The target is the response regulator PleD.

Target sequence: MTPISDWRVLVIEDEADSMEVVKELFEHHQVSCWAVGTAEEALAMIAEVQPNLFVVDLALPGMDGWGFLKTIKDDPNTAHIPAVAVTAYHSANVARQAIDAGFRAYFPKPLDTMSFVRELSRMLG

Starting nanobody, numbered sequentially along its chain: QVQLQESGGGLVQPGGSLRLSCTASESILRNSDMGWYRQISGKERELVARIGPDDGGIDYSDSVKGRFTITRDNTKNTVYLQMNSLKRGDTAVYYCNAIHFGPTVVMQIWGQGTQVTVSS

Computed backbone of the complex, before any changes:
């Protein structure tokens, strides 16, 4: 079990309001969180941040959330780090695809403020 | 926390049959894709069969089509895999899997696995 104080979450989200929601949720629970707007920025930060969880919007400019997942899973140094998908454009088929691609969990937007961190805690516990 | 428990694995001769069972600790089958994966020694885990909610959307890997049948009993929270005409290449650890469509999160649940060995 990873206690919340040990979480190091790297968030990839290009939409400013969505990014603020996620940052505020983590801040409220005193979770260490770094947020960036592109997958390329996230990849460049991994060595410094040493994340143990990725929160990834599937719809990103440039490299999308699917490409980000493939990149981290193909690298032995990051393949073990869990990633969860977040998206506003959800369907059962997208959720199945996200799980089949290797995301540990899938959260449709808007994120449920009562449950998001709790569900992450269950997943990492 | 939902748990999946497999049973029914064992040793069987080529051409024989086994029936695997997977029971969920909570009533999740109506909101889940239920399935079986297997891990042949030295290989990655692979899909064997999956069945969607309400028995819709049944999918089999090409290697088991016509020989294996997935079914479910929602009242018993149990999914089954009937394995007929077993071959030595079916030897593997078989894992029950659920993709559970919860109200706020969609996630996978894995069982612990049950060994199937096809050998004379």
């Amino acid at each position: 079990m990873t206690p919340i104080s040990d979480w190091r979450v790297l968030v990839i989200e290009d939409e400013a309001d969505s990014m603020e929601v996620v940052k505020e949720l983590f801040e409220h629970h005193q979770v260490s969180c770094w947020a960036v707007g592109t997958a390329e920025e996230a990849l460049a930060m991994i060595a410094e941040v040493q994340p143990n969880l990725f929160v990834v919007d599937l719809a990103l400019p440039g490299m999308d959330g699917w490409g980000f997942l493939k990149t981290i899973k193909d690298d032995p140094n990051t393949a073990h780090i869990p990633a969860v998908a977040v998206t506003a454009y959800h369907s059962a088929n997208v959720a199945r695809q996200a799980i089949d691609a290797g995301f540990r969990a899938y959260f449709p937007k808007p994120l449920d403020t009562m449950s998001f961190v709790r569900e992450l805690s269950r997943m990492l516990g | 926390q939902v748990q999946l428990q497999e049973s029914g694995g064992g040793l069987v001769q080529p051409g024989g049959s086994l029936r695997l069972s997977c029971t969920a600790s909570e009533s999740i089958l109506r909101n889940s894709d239920m399935g079986w994966y297997r891990q042949i020694s030295g290989k990655e885990r692979e899909l064997v069969a999956r069945i969607g909610p309400d028995d819709g959307g049944i999918d089999y890997s090409d290697s088991v089509k016509g020989r294996f049948t997935i079914t479910r009993d929602n009242t018993k929270n149990t999914v089954y895999l009937q394995m007929n005409s077993l071959k030595r290449g079916d030897t593997a650890v078989y894992y029950c899997n659920a993709i559970h469509f919860g109200p706020t999160v969609v996630m996978q649940i894995w069982g612990q696995g049950t060994q199937v060995t096809v050998s004379s």

All structures and binding effects described here are model predictions, not experimental findings.

## Round 1: Met107Arg

Met107, in the binder's CDR3, only grazes target residues Ile99, Arg104 and Ala105. After Met107Arg, predicted affinity stands above that of the starting design, and the mutant becomes the current lead. The arginine forms a salt bridge with target Glu119, so the gain plausibly comes from giving a loosely engaged position a charge that complements a nearby acid.

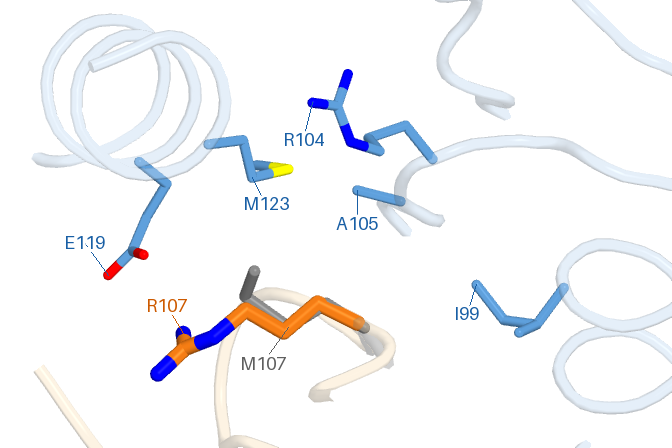
Met107Arg beside target Ile99, Arg104, Ala105 and Glu119, with the old side chain in gray, the new one in orange and target residues in blue. The close-ups each come from a single predicted structure, whose polar contacts are dashed; the discussion ignores those that don't recur across predictions.

## Round 2: Gln108Asp

The neighboring binder residue, Gln108, rests against target Ile99. The prediction for Gln108Asp is, in short, far worse, and the mutation is dropped. The complex cannot be modelled with confidence, leaving no new contacts to interpret. A shorter, charged side chain may be a poor partner for the hydrophobic isoleucine.

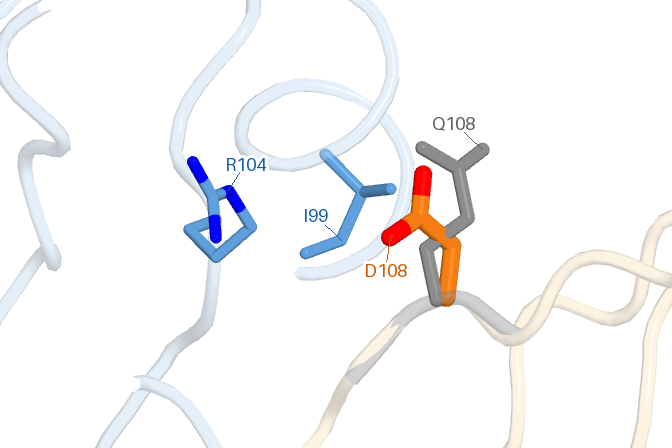
Gln108Asp with target Ile99 and Arg104.

## Round 3: Asp33Glu

Asp33, in CDR1, lies against target Arg96 and forms a salt bridge with it. When Asp33Glu is evaluated against the current lead, the computed effect on binding is strongly unfavorable, so aspartate stays.

Glutamate keeps both interactions, but binder Phe101 loses contact with Arg96, and binder Arg50 now lies near that positive charge. The extra methylene may disturb a closely fitted arrangement, which suggests that charge alone is insufficient here.

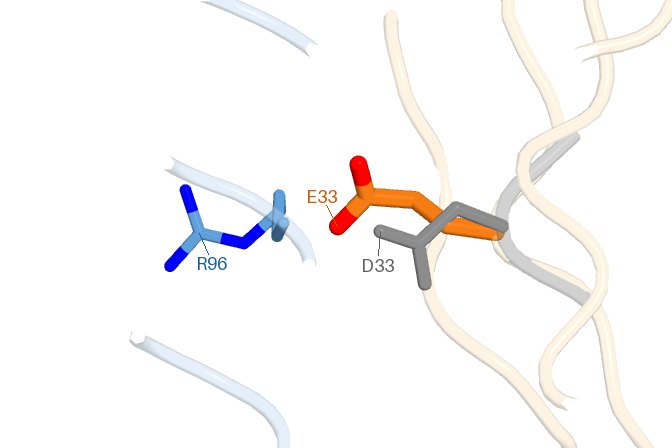
Asp33Glu with target Arg96.

## Round 4: Gln108Leu

Gln108Leu replaces the binder glutamine lying against target Ile99 with a hydrophobic residue. Compared with the current lead, it registers as far worse in the prediction and is discarded. Leucine still touches Ile99, so the contacts do not explain the loss. Since aspartate also fares badly, glutamine's combination of reach and a neutral polar tip may matter.

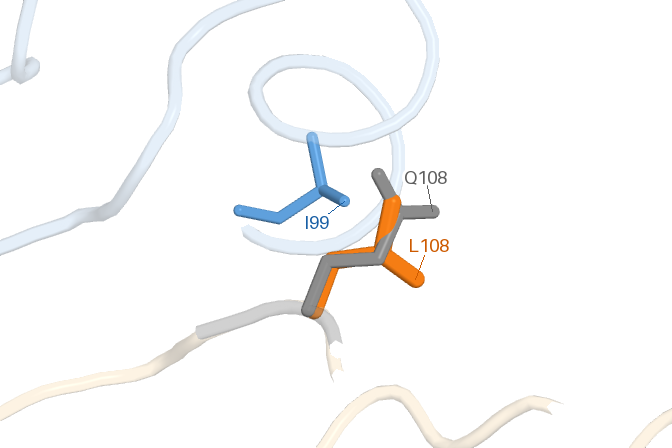
Gln108Leu with target Ile99.

## Round 5: Val106Ile

Val106, in CDR3, contacts target Ala95 and Tyr106, and its backbone hydrogen-bonds to that of Tyr106, a strand residue. Within the binder, Val106Ile does not appreciably alter predicted affinity, and valine is retained. Isoleucine preserves these interactions and also reaches target Pro108. Both side chains branch at the β-carbon, a shape suited to strand pairing, which may count for more than the added contact.

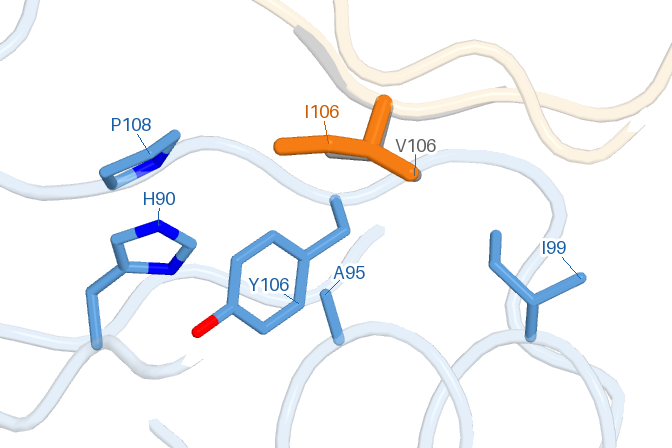
Val106Ile with target Ala95, Tyr106 and Pro108.

## Round 6: Leu29Phe and Gly52Arg

Leu29Phe in CDR1 and Gly52Arg in CDR2 alter two residues with no persistent target contact. Against the current lead, the pair likely wins on predicted binding, and both mutations are carried forward.

Phe29 remains unengaged, whereas Arg52 lies against target Arg96. Arginines can stack despite their like charges, particularly with acids nearby, so the added packing may outweigh the repulsion. Neither mutation is tested alone, however, and the gain cannot be assigned to either.

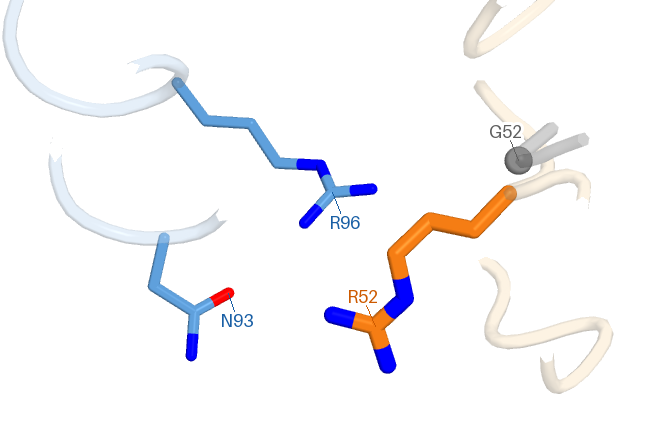
Gly52Arg with target Asn93 and Arg96.

## Round 7: Val106Thr

Val106Thr introduces a hydroxyl where the binder meets target Ala95 and Tyr106. Modelled affinity stands roughly level with that of the current lead, which is unchanged. Threonine keeps both contacts and the backbone hydrogen bond, while binder Phe101 gains contact with Ala95. As threonine is also β-branched, shape appears more important here than strict hydrophobicity.

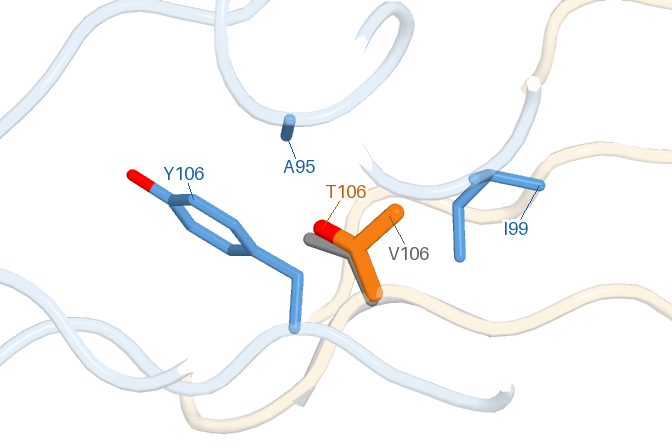
Val106Thr with target Ala95, Ile99 and Tyr106.

## Round 8: Val105Leu

Val105, in CDR3, sits against target Phe107 and Glu119. In a word, the prediction for Val105Leu is worse, and valine stays. Leucine touches the same residues, so the contacts offer no clear cause. The smaller, β-branched valine may fit more easily or better support an extended backbone.

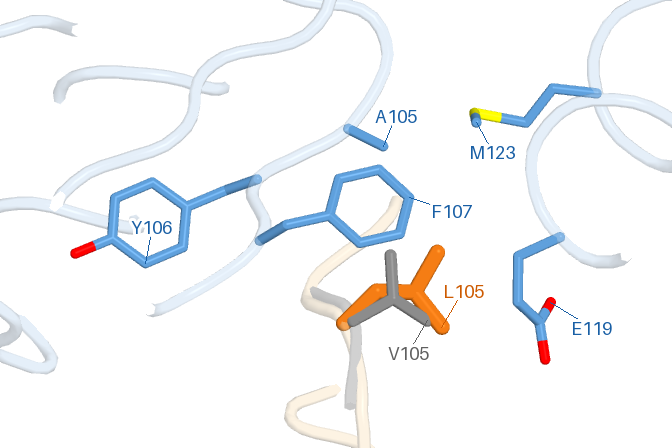
Val105Leu with target Phe107, Glu119 and Met123.

## Round 9: Asp54Glu

Asp54, in CDR2, makes only glancing contact with target Arg96. The computed effect of Asp54Glu on binding is judged neutral, and the mutation is not adopted. The longer glutamate does form a salt bridge with Arg96, but the cost of ordering and desolvating a flexible side chain may cancel the benefit.

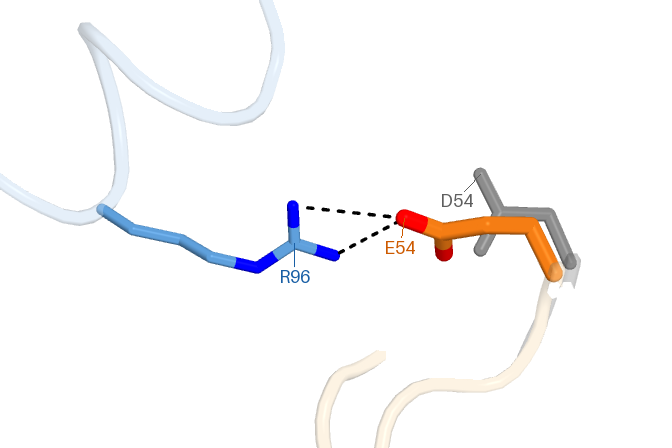
Asp54Glu with target Arg96.

## Round 10: Thr104His

Thr104, in CDR3, touches target Asp112 and hydrogen-bonds to target Ser115, both loop residues. With the current lead as reference, Thr104His is predicted to be about equivalent and is not kept. Histidine maintains the Asp112 contact but loses the hydrogen bond, suggesting that this bond contributes little.

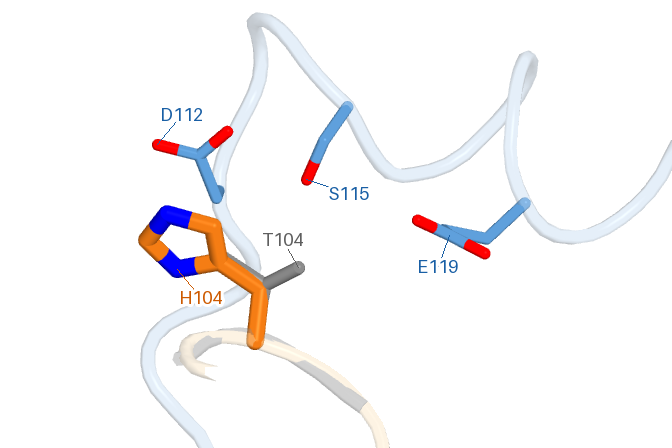
Thr104His with target Asp112, Ser115 and Glu119.

## Round 11: Ile99Trp and Val106Trp

Ile99Trp and Val106Trp enlarge two CDR3 residues. Binder Ile99 meets the target's own Ile99, while Val106 touches target Ala95 and pairs with the backbone of Tyr106. Together, the changes sharply decrease predicted affinity, and both are rejected.

No reliable bound arrangement emerges. Two indole rings probably crowd this closely packed region, although their separate effects are unknown.

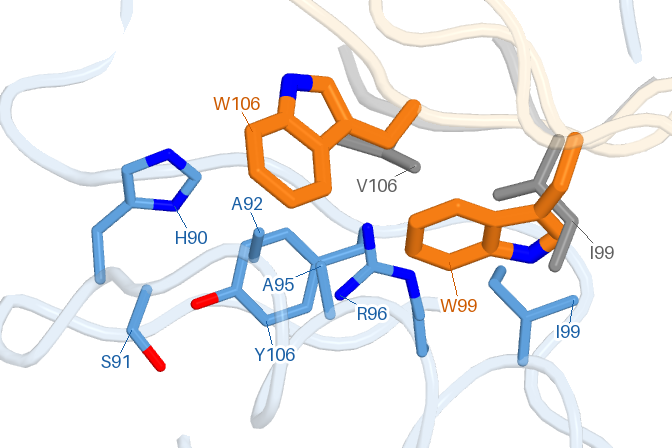
Ile99Trp and Val106Trp with target Ala92, Ala95, Arg96, Ile99 and Tyr106.

## Round 12: Thr104Glu

Thr104Glu places an acid where the binder's threonine contacts target Asp112 and Ser115. Against the current lead, it likely ties on predicted binding, and threonine remains. Glutamate lies against Asp112 despite their shared negative charge, and makes no hydrogen bond to Ser115. Tolerance of both histidine and glutamate suggests a permissive, perhaps solvent-exposed position.

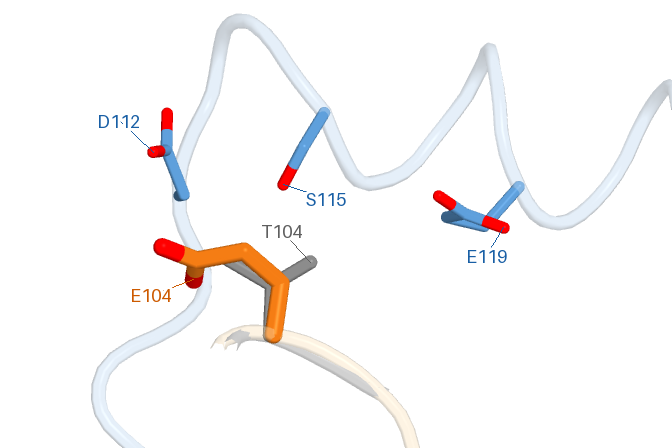
Thr104Glu with target Asp112, Ser115 and Glu119.

## Round 13: Val106Ala

Val106Ala trims the binder side chain that rests on target Ala95 and Tyr106. Expected affinity falls below that of the current lead, so the mutation is set aside.

Alanine retains the Tyr106 contact and backbone hydrogen bond but no longer reaches Ala95. Binder Phe101 picks up contact with Ala95, apparently without making up for the lost packing and β-branching.

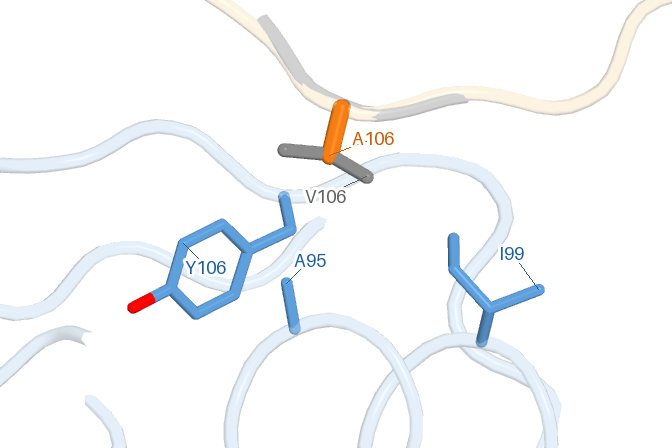
Val106Ala with target Ala95, Ile99 and Tyr106.

## Round 14: Phe101Arg

Phe101, in CDR3, lies across Ala92 and Arg96 on a target helix. Put briefly, Phe101Arg is predicted to be far worse, and phenylalanine is kept.

The new arginine still touches Ala92 but brings positive charge close to Arg96, which binder Arg50 now also contacts. Exchanging an aromatic surface for another cation in an already arginine-rich region is a likely cause.

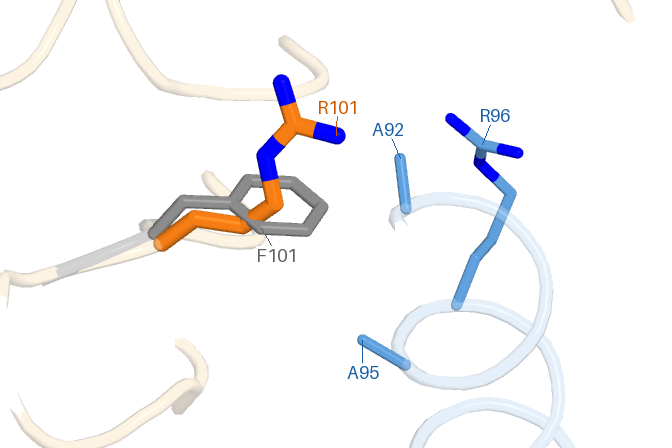
Phe101Arg with target Ala92, Ala95 and Arg96.

## Round 15: Asp33Asn

Asp33Asn removes the charge from the binder's salt bridge to target Arg96 while preserving side-chain size. The modelled effect on binding proves strongly unfavorable, and the current lead stands.

Asparagine only brushes Arg96, binder Arg52 and Phe101 both lose their packing against it, and binder Arg50 lies near its charge. Together with Asp33Glu, this suggests that position 33 needs both a negative charge and a short reach.

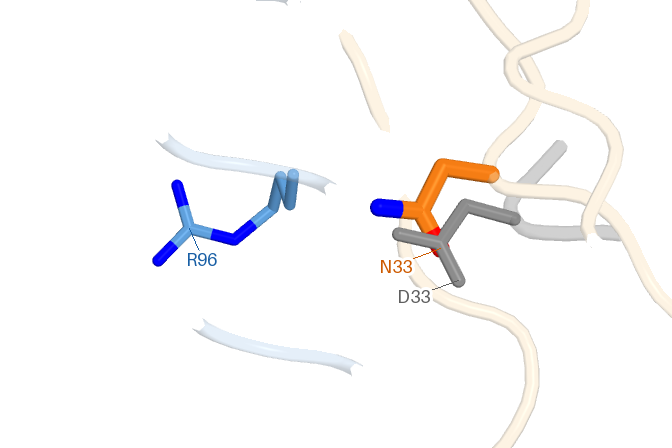
Asp33Asn with target Arg96.

## Round 16: Val106Leu

Val106Leu lengthens the binder side chain beside target Ala95 and Tyr106 and moves its branch point outward. The computed comparison with the current lead comes out far worse, and valine again stays.

Leucine keeps the existing contacts and backbone hydrogen bond and adds target Ile99, so lost contacts are not the explanation. Because the equally large isoleucine is tolerated, the position of the branch is probably decisive.

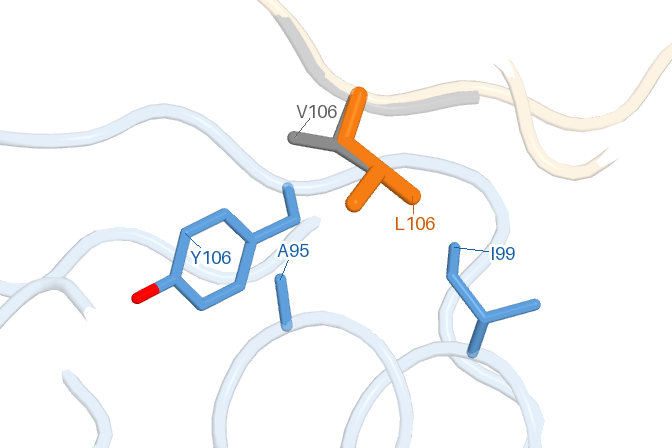
Val106Leu with target Ala95, Ile99 and Tyr106.

## Round 17: Pro53Val

Pro53, in CDR2, has only marginal contact with target Arg96. The Pro53Val change increases the binder's predicted affinity and is carried forward.

Valine is no more engaged than proline, but contacts shift around it. Binder Asp54 meets target Ala92, and binder Arg50 settles against Arg96 despite their like charges. Binder Asp33 and Phe101 lose their packing against Arg96, although the Asp33 salt bridge survives. Releasing proline's backbone constraint may let CDR2 seat more favorably. Similar shifts in Arg50 and Phe101 accompany earlier losses, so they do not by themselves determine the outcome.

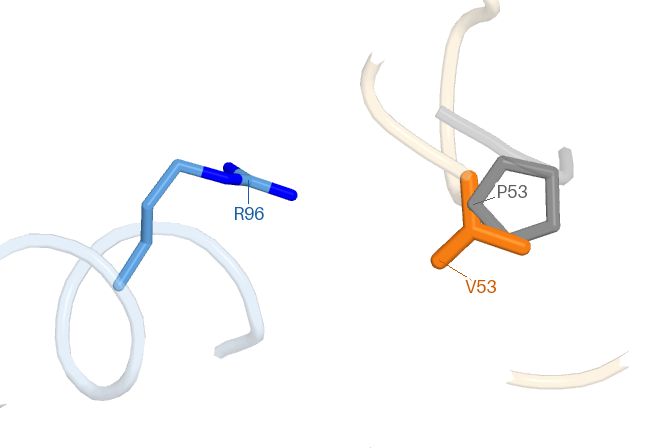
Pro53Val with target Arg96.

## The final design

The best design combines Leu29Phe, Gly52Arg, Pro53Val and Met107Arg. It is predicted to bind far better than the starting nanobody, and its interface is modelled with confidence.

Final sequence: QVQLQESGGGLVQPGGSLRLSCTASESIFRNSDMGWYRQISGKERELVARIRVDDGGIDYSDSVKGRFTITRDNTKNTVYLQMNSLKRGDTAVYYCNAIHFGPTVVRQIWGQGTQVTVSS

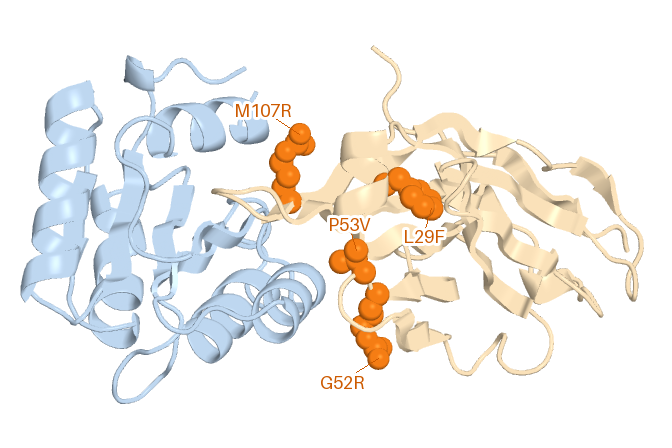
The final complex, with the target in pale blue, the binder in pale orange and side chains that differ from the start as orange spheres.

## What the predictions favor

Around the target helix bearing Arg96, the predictions favor aspartate at binder position 33 for its salt bridge, and phenylalanine at 101, which finally rests on target Ala92 and Ala95. In CDR2, Asp54 also bridges to Arg96, and Arg50 pairs with target Asp100. Valine is preferred to proline at 53, while Arg52 is supported only in combination with Phe29.

Along the target strand, the predictions favor β-branched binder residues: valine over leucine at 105, and valine, isoleucine or threonine at 106, where the backbone pairs with target Tyr106. Binder Ile99 and Gln108 cover target Ile99 and are best retained. Arginine is preferred to methionine at 107, although in the final model it lies near target Arg122 without its earlier Glu119 bridge, leaving the reason uncertain. Position 104 accepts threonine, histidine or glutamate.

The changes predicted to weaken binding, and so to avoid, are lengthening or neutralizing Asp33, arginine at 101, leucine at 105, 106 or 108, alanine at 106, aspartate at 108, and paired tryptophans at 99 and 106. On this surface, the models appear to reward side-chain shape and reach more consistently than an added contact.